Mutating a minibinder against an LPS-assembly lipoprotein

The target, an LPS-assembly lipoprotein from Hyphomicrobiales: MSSFELRRISRIALAATALAGAAFTLQACQVQPLYYQNTSTLAPETSTREQLASVAIKPVGDRIALELRNELIFMFSGGAGEPSNPEYTMDLKVKTEAGRALRDGLLNGIVSRRILATAVYTITLTSTGEEIYKGTRKVTTFYDQNTQEFANNRAKRDAEDRAAQQLAEIIRADTASVLNRRQARS

The starting binder, 65 residues forming two helices joined by a loop: SKLRQEAREAIKQFLKEAQELIEYIIKDTKGLSPQDQQKLIQIAQKQQQKEFQDLIQIILQKMSQ

Computed backbone of the complex, before any changes:
């Protein structure tokens, strides 16, 4: 093993991580809320939770979309299941794109793969069909591929499940913010 | 080396895609409260940091054999 090359690559990786972190922080500053709103002006968590629990999610047809739907149902209702009389309805569509994490891709007999999962969701008012919000979110996950097909299928499935869980977290936050805004307008 | 060049290209592409997603989120969330918009951006940035760390670990593993 060449510890010299690992040390040099570690320095480059640390520098790239620091630069990426700084870039992300600068983007957040563009939307930094002003300090004059330092009281609890956000919707109460109880009210937000009740609003999320009022969302039903349409049936879906493929495995990754089903995993995303199940994660969202849990996050929206806290395990109580979907509402019987939902105020809002969500439509989900998910697609995945698989590829190599590195362009050449193959070193040491193992190929590192990348899954890009894209979810498109629409929130509508159930009573009228009015579209309230439509969003697109993307998540990247990785897995290793070798020569054993069963292990490869399991690794890919695990990466898809991780992507679905990560998409669910983001979409839950989107939905909470969208519904909170509607409440503030009323 | 080839691997080093590929690692640099993968990092550059990741950072470009990460920036594009943040710009999309900023545009998509303009109608939300500033606090809610900030929460969505922070969640996305935290996720991107995890994805970046995963990419870096892949690169380091390949470099170490």
């Amino acid at each position: 093993m060449s510890s010299f090359e690992l040390r040099r690559i570690s320095r480059i990786a640390l520098a790239a991580t620091a630069l990426a972190g700084a870039a992300f922080t600068l983007q957040a500053c563009q939307v930094q809320p002003l300090y004059y709103q330092n009281t609890s002006t956000l919707a109460p968590e109880t009210s937000t939770r009740e609003q999320l629990a009022s969302v039903a999610i349409k049936p879906v047809g493929d495995r990754i979309a089903l995993e995303l739907r199940n994660e969202l149902i849990f996050m929206f209702s806290g395990g109580a299941g979907e509402p019987s009389n939902p105020e809002y309805t969500m439509d989900l569509k998910v697609k995945t794109e698989a590829g190599r994490a590195l362009r050449d891709g193959l070193l040491n007999g193992i190929v590192s793969r990348r899954i890009l999962a894209t979810a498109v969701y629409t929130i509508t008012l159930t009573s009228t069909g009015e579209e309230i919000y439509k969003g697109t979110r993307k998540v990247t996950t990785f897995y290793d591929q070798n020569t054993q097909e069963f292990a490869n299928n399991r690794a890919k499935r695990d990466a898809e499940d991780r992507a679905a869980q990560q998409l669910a977290e983001i979409i839950r936050a989107d939905t909470a913010s969208v519904l909170n805004r509607r409440q503030a307008r009323s | 080396s080839k691997l080093r060049q590929e690692a640099r290209e993968a990092i550059k592409q990741f950072l470009k895609e990460a920036q594009e997603l943040i710009e999309y989120i900023i545009k998509d969330t303009k109608g939300l409260s500033p606090q809610d918009q900030q929460k969505l951006i922070q969640i996305a940035q935290k996720q991107q940091q995890k994805e970046f760390q995963d990419l870096i670990q892949i690169i380091l593993q390949k470099m170490s054999q």

The site on the target spans a strand from Tyr133 to Phe142, a helix from Arg162 to Arg185, a loop around Leu102 to Leu107, and an N-terminal helix bearing Phe24. None of these binders has been made or assayed, so all structures and binding effects are predictions. Each step is compared with the baseline, the best design up to that point.

What happens when the starting binder takes E6H, Y24L and L40R? Predicted affinity rises sharply, and this becomes the baseline. In the binder's first helix, His6 stays against target Asp104 without the like charge of Glu6, which plausibly relieves repulsion. Binder Leu24 rests on target Thr136, as the tyrosine did. In the second helix, Arg40 trades leucine's packing on target Ala173 and Asp174 for hydrogen bonds, including ones to Tyr133 and Ser177. The binder also shifts, and no single mutation can take the credit.

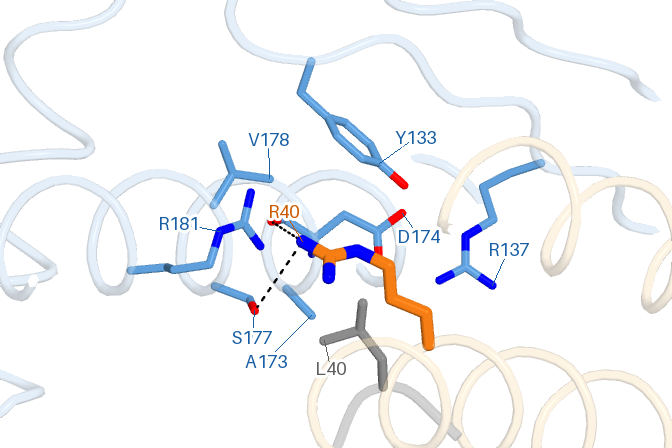
L40R near target Tyr133, Asp174 and Ser177, with the old side chain gray, the new one orange and target residues blue. Throughout, dashed lines are the polar contacts of just the one model drawn; the text follows the consensus of the predictions, so the two can differ.

How does the binder fare with L21N, L24Y and M63L? It is predicted to bind far worse, so the baseline stands. In a shifted pose, binder Asn21 loses leucine's contact with target Lys138, Tyr24 only grazes target Thr136, and binder Asp28 loses its hydrogen bond to that threonine's backbone. Binder position 63 has no steady contact either way, so a loosened hold on the strand is the likely cause.

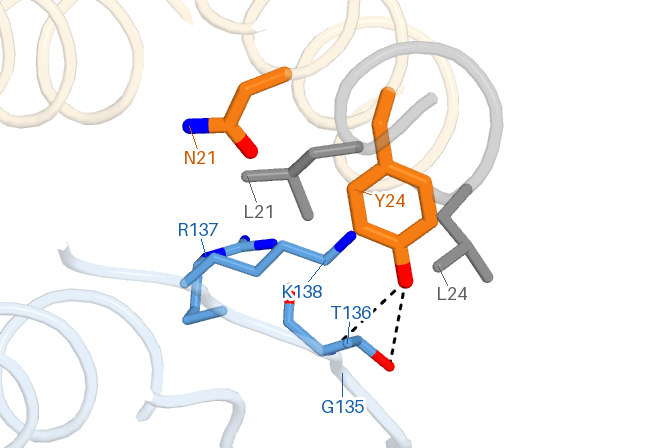
L21N and L24Y beside target Gly135 to Lys138.

What if L21N comes with E51N and K62R instead? The set is expected to enhance affinity and is carried forward. The pose shifts, and this time binder Asn21 keeps the packing on target Lys138 and hydrogen-bonds to its backbone. Binder Asn51 retains glutamate's bond to the target Thr140 backbone and adds one to Gln166. Binder Arg62 stays on target Leu107, reaches Leu102, and swaps lysine's bond to the Ile110 backbone for bonds to Gly105 and Ser112. Short amides suit exposed strand backbone, though the effect of Asn21 seems to depend on its company.

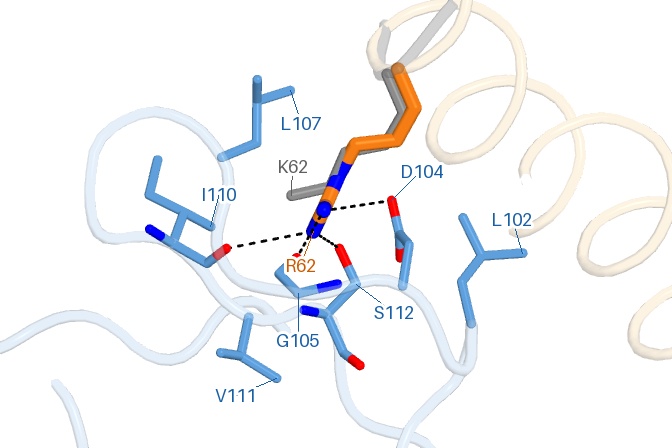
K62R near target Leu102, Gly105, Leu107 and Ser112, with the old binder laid onto the new pose.

What does the reversal R40L do alone? It is predicted to be beneficial and joins the baseline. Binder Arg40 had a salt bridge to target Asp174 and a hydrogen bond to Ser177, whereas leucine lies against Ile170, Ala173 and Asp174. A shorter, uncharged side chain may fit this partly nonpolar helix face better. The first step's gain therefore probably came from its other mutations.

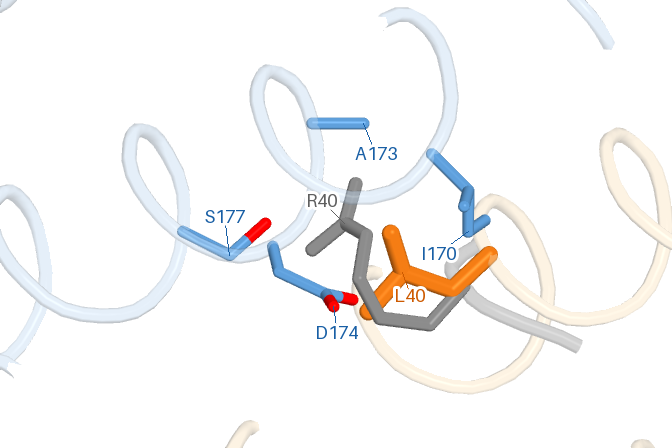
R40L against target Ile170, Ala173, Asp174 and Ser177.

What follows from E17D, F52W and R62S? Predicted affinity hardly moves, and the baseline is kept. The shorter binder Asp17 loses a salt bridge to target Arg114 and a hydrogen bond to Thr140. Binder Trp52 keeps target Ala20 but not Phe24, and binder Ser62 nearly lets go of the target loop. New contacts from binder His6 and Asp54 may compensate.

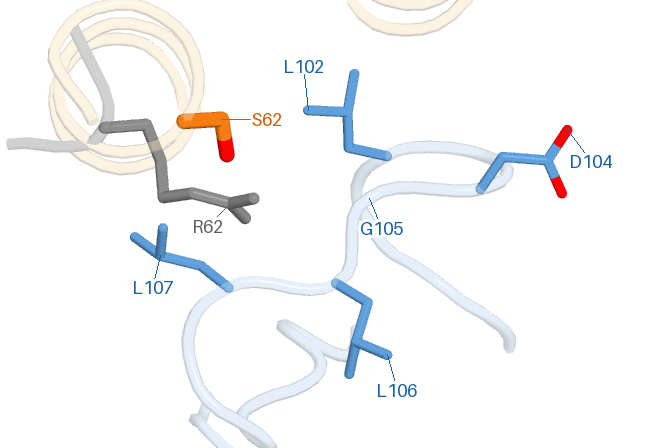
R62S beside target Leu102, Gly105 and Leu107.

And R62Y by itself? It is predicted to be neutral and is not adopted. The tyrosine ring covers more of the target loop than arginine does, and the residue bonds to the backbone of target Ile110 and Ser112 as well as Gly105. Extra contacts need not mean tighter predicted binding.

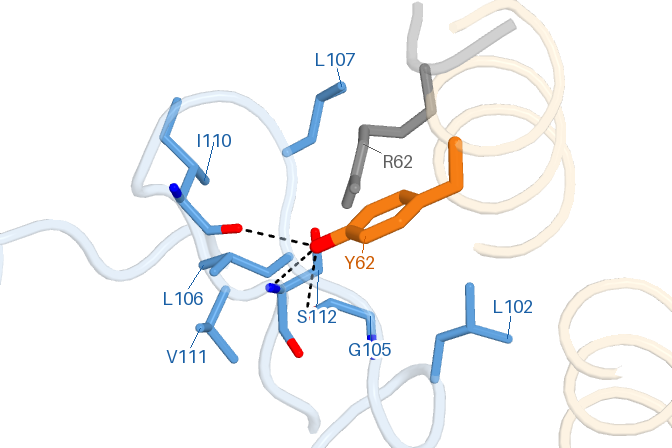
R62Y among target Leu102, Gly105, Leu107, Ile110 and Ser112.

How do H6N, I11V and D28N compare with the baseline? The variant is predicted to bind about as well and is set aside. Binder Asn6 leaves target Asp104 and bonds to the Arg103 backbone, while position 11 stays marginal to the interface. Binder Asn28 replaces a salt bridge to target Arg137 with a hydrogen bond and keeps the bond to the Thr136 backbone, suggesting that the charge is dispensable.

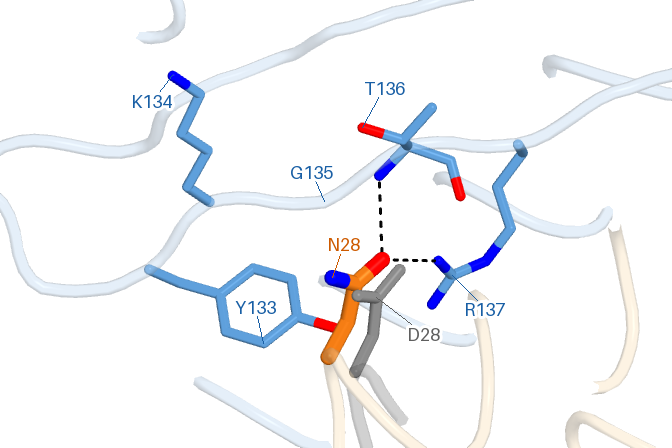
D28N beside target Tyr133, Thr136 and Arg137.

What is the effect of A10L, Q47E and Q49S? They are expected to reduce affinity greatly and are dropped. Binder Gln47 had hydrogen bonds to target Glu169 and the Gln166 backbone. Glutamate loses both, cannot donate such bonds when charged, and may repel Glu169. Binder Leu10 presses on target Ala101 and Leu102, which alanine only brushed, and binder Ser49 gives up faint contact with target Phe24 and Thr25. Position 47 is the chemical suspect, but it is not isolated.

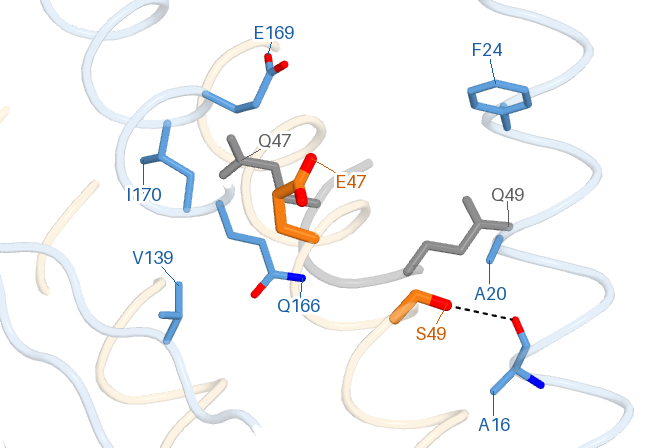
Q47E and Q49S with target Phe24, Gln166, Glu169 and Ile170.

Where do K2Y, I56V and L60M lead? Predicted affinity stays level, so the baseline remains. Binder Tyr2 loses a fleeting contact with target Asp104, the smaller Val56 withdraws from target Thr17, and Met60 settles on target Ala13, which leucine only skimmed. These contacts appear minor, or their changes cancel.

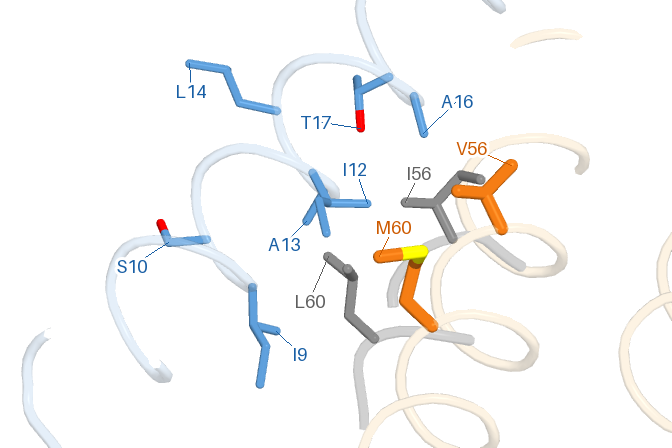
L60M and I56V along target Ala13, Ala16 and Thr17.

What does L40Q do? It is predicted to be neutral, and leucine stays. Binder Gln40 still lies against target Ile170 and Asp174, leaves Ala173, and hydrogen-bonds to Arg137 and the Ile170 backbone. Polarity is evidently tolerated, so arginine's drawback may be its length or charge.

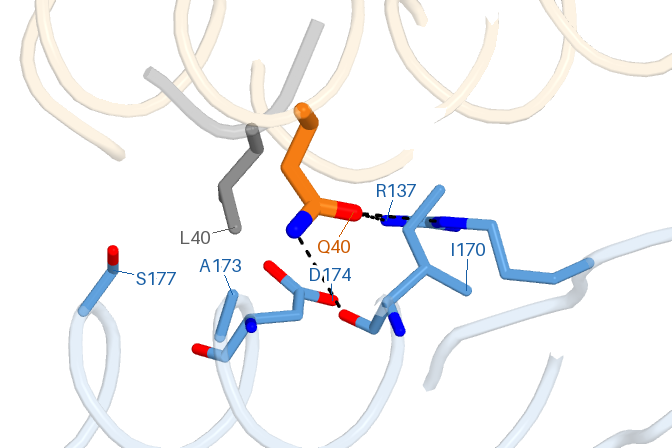
L40Q near target Arg137, Ile170 and Asp174.

What about S33E, in the binder's loop? Predicted affinity is essentially unchanged, and serine is retained. Glutamate turns a glancing contact with target Arg181 into a salt bridge. Such pairs often gain little when water competes for both charges.

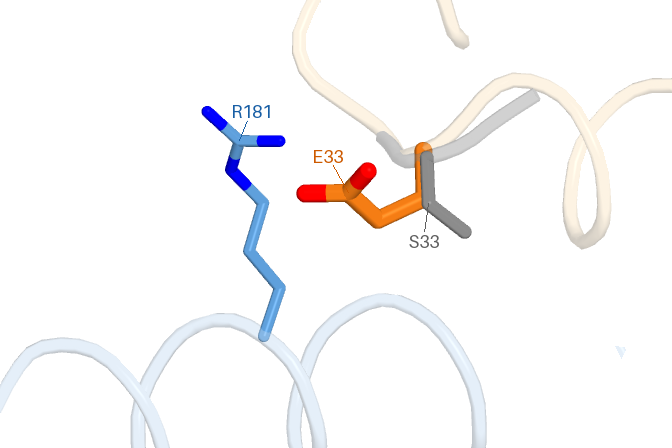
S33E beside target Arg181.

How does I56Q turn out? It is expected to leave affinity about the same and is not kept. Binder Ile56 rested on target Thr17, while glutamine finds no lasting partner. As the valine variant suggested, this contact seems to contribute little.

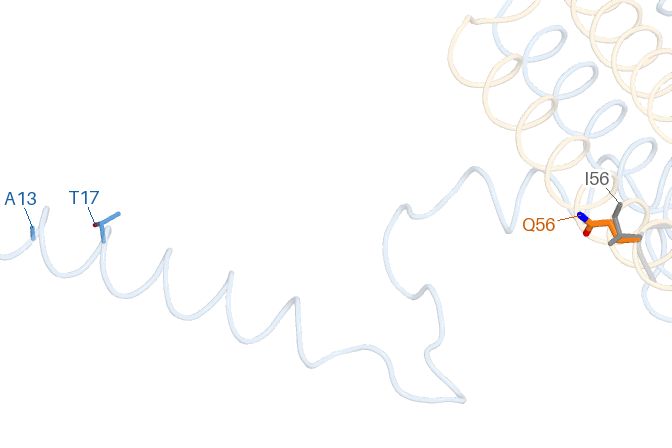
I56Q near target Ala13 and Thr17.

What comes of L32Q? The binder is predicted to bind no better or worse, so the baseline holds. In the binder's loop, leucine's packing against target Ser177, Val178 and Arg181 gives way to hydrogen bonds with Asp174 and Ser177, apparently an even exchange.

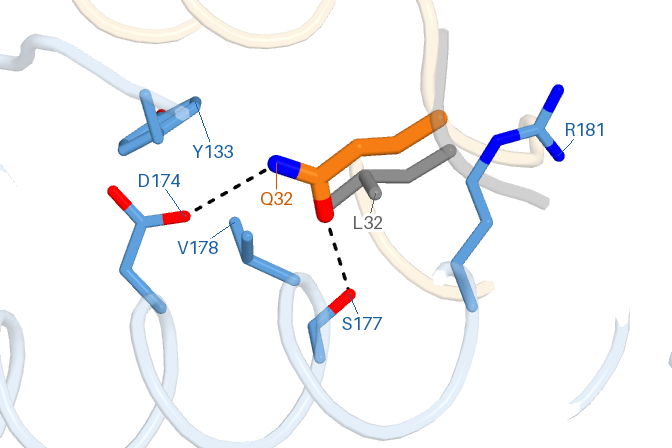
L32Q among target Asp174, Ser177, Val178 and Arg181.

And L32F together with K39L and L40I? The combination is predicted to be neutral and is not carried forward. The larger binder Phe32 extends leucine's contacts to target Tyr133 and Asp174. Binder Leu39 loses a slight touch on target Leu42, and binder Ile40 keeps target Ile170 and Ala173 but not Asp174. Elsewhere, binder Asp54 gains a salt bridge to target Arg162 while binder Phe14 and Glu17 leave target Thr140, so gains and losses may balance.

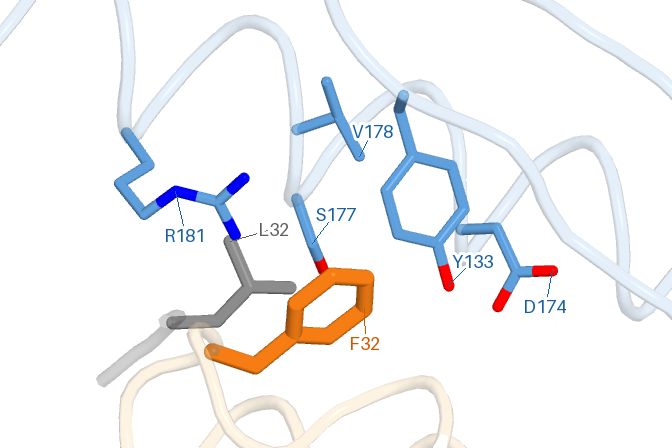
L32F among target Tyr133, Asp174, Val178 and Arg181.

What does Q49S do on its own? Predicted affinity holds steady, and the baseline is unchanged. Serine again loses glutamine's faint contact with target Phe24 and Thr25. The large predicted loss when it accompanied A10L and Q47E therefore points to one or both of those mutations.

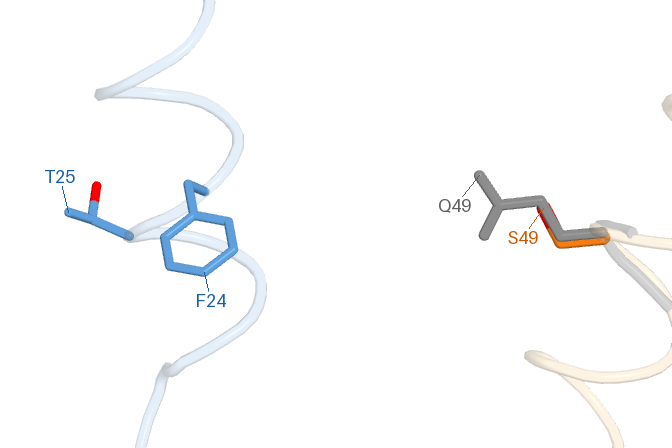
Q49S beside target Phe24 and Thr25.

The best design overall comes from the fourth step, carries E6H, L21N, Y24L, E51N and K62R, and is predicted to bind far better than the start: SKLRQHAREAIKQFLKEAQENIELIIKDTKGLSPQDQQKLIQIAQKQQQKNFQDLIQIILQRMSQ

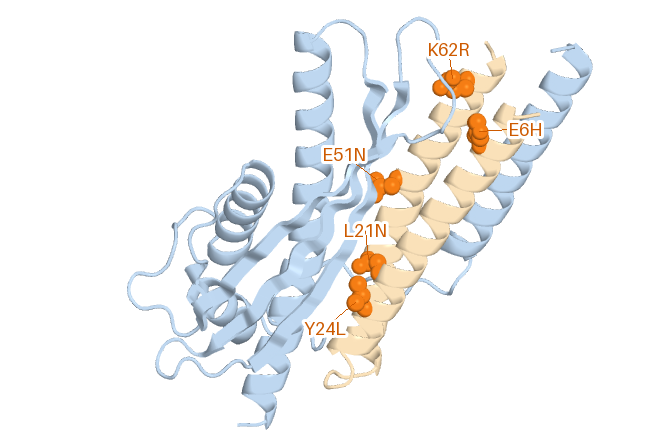
The final complex, with the target pale blue, the binder pale orange and side chains that differ from the start as orange spheres.

The predictions favor a binder that hydrogen-bonds to the backbone of the target strand at Thr136, Lys138 and Thr140, using short polar side chains at binder positions 28, 21 and 51, with leucine alongside at 24. They also favor binder Gln47 facing target Gln166 and Glu169, and a nonacidic residue at binder position 6 beside target Asp104. These preferences are inferred from grouped mutations. The cleanest evidence is at binder position 40, where leucine outperforms arginine against target Ile170 and Ala173 and glutamine does about as well as leucine, pointing to a medium-sized, uncharged side chain.

Binder positions 32, 33, 49, 56 and 62 accept quite different residues with little predicted effect. The choices to avoid are arginine at 40 and the two combinations predicted to be strongly deleterious: Tyr24 with Asn21 and Leu63, and Glu47 with Leu10 and Ser49.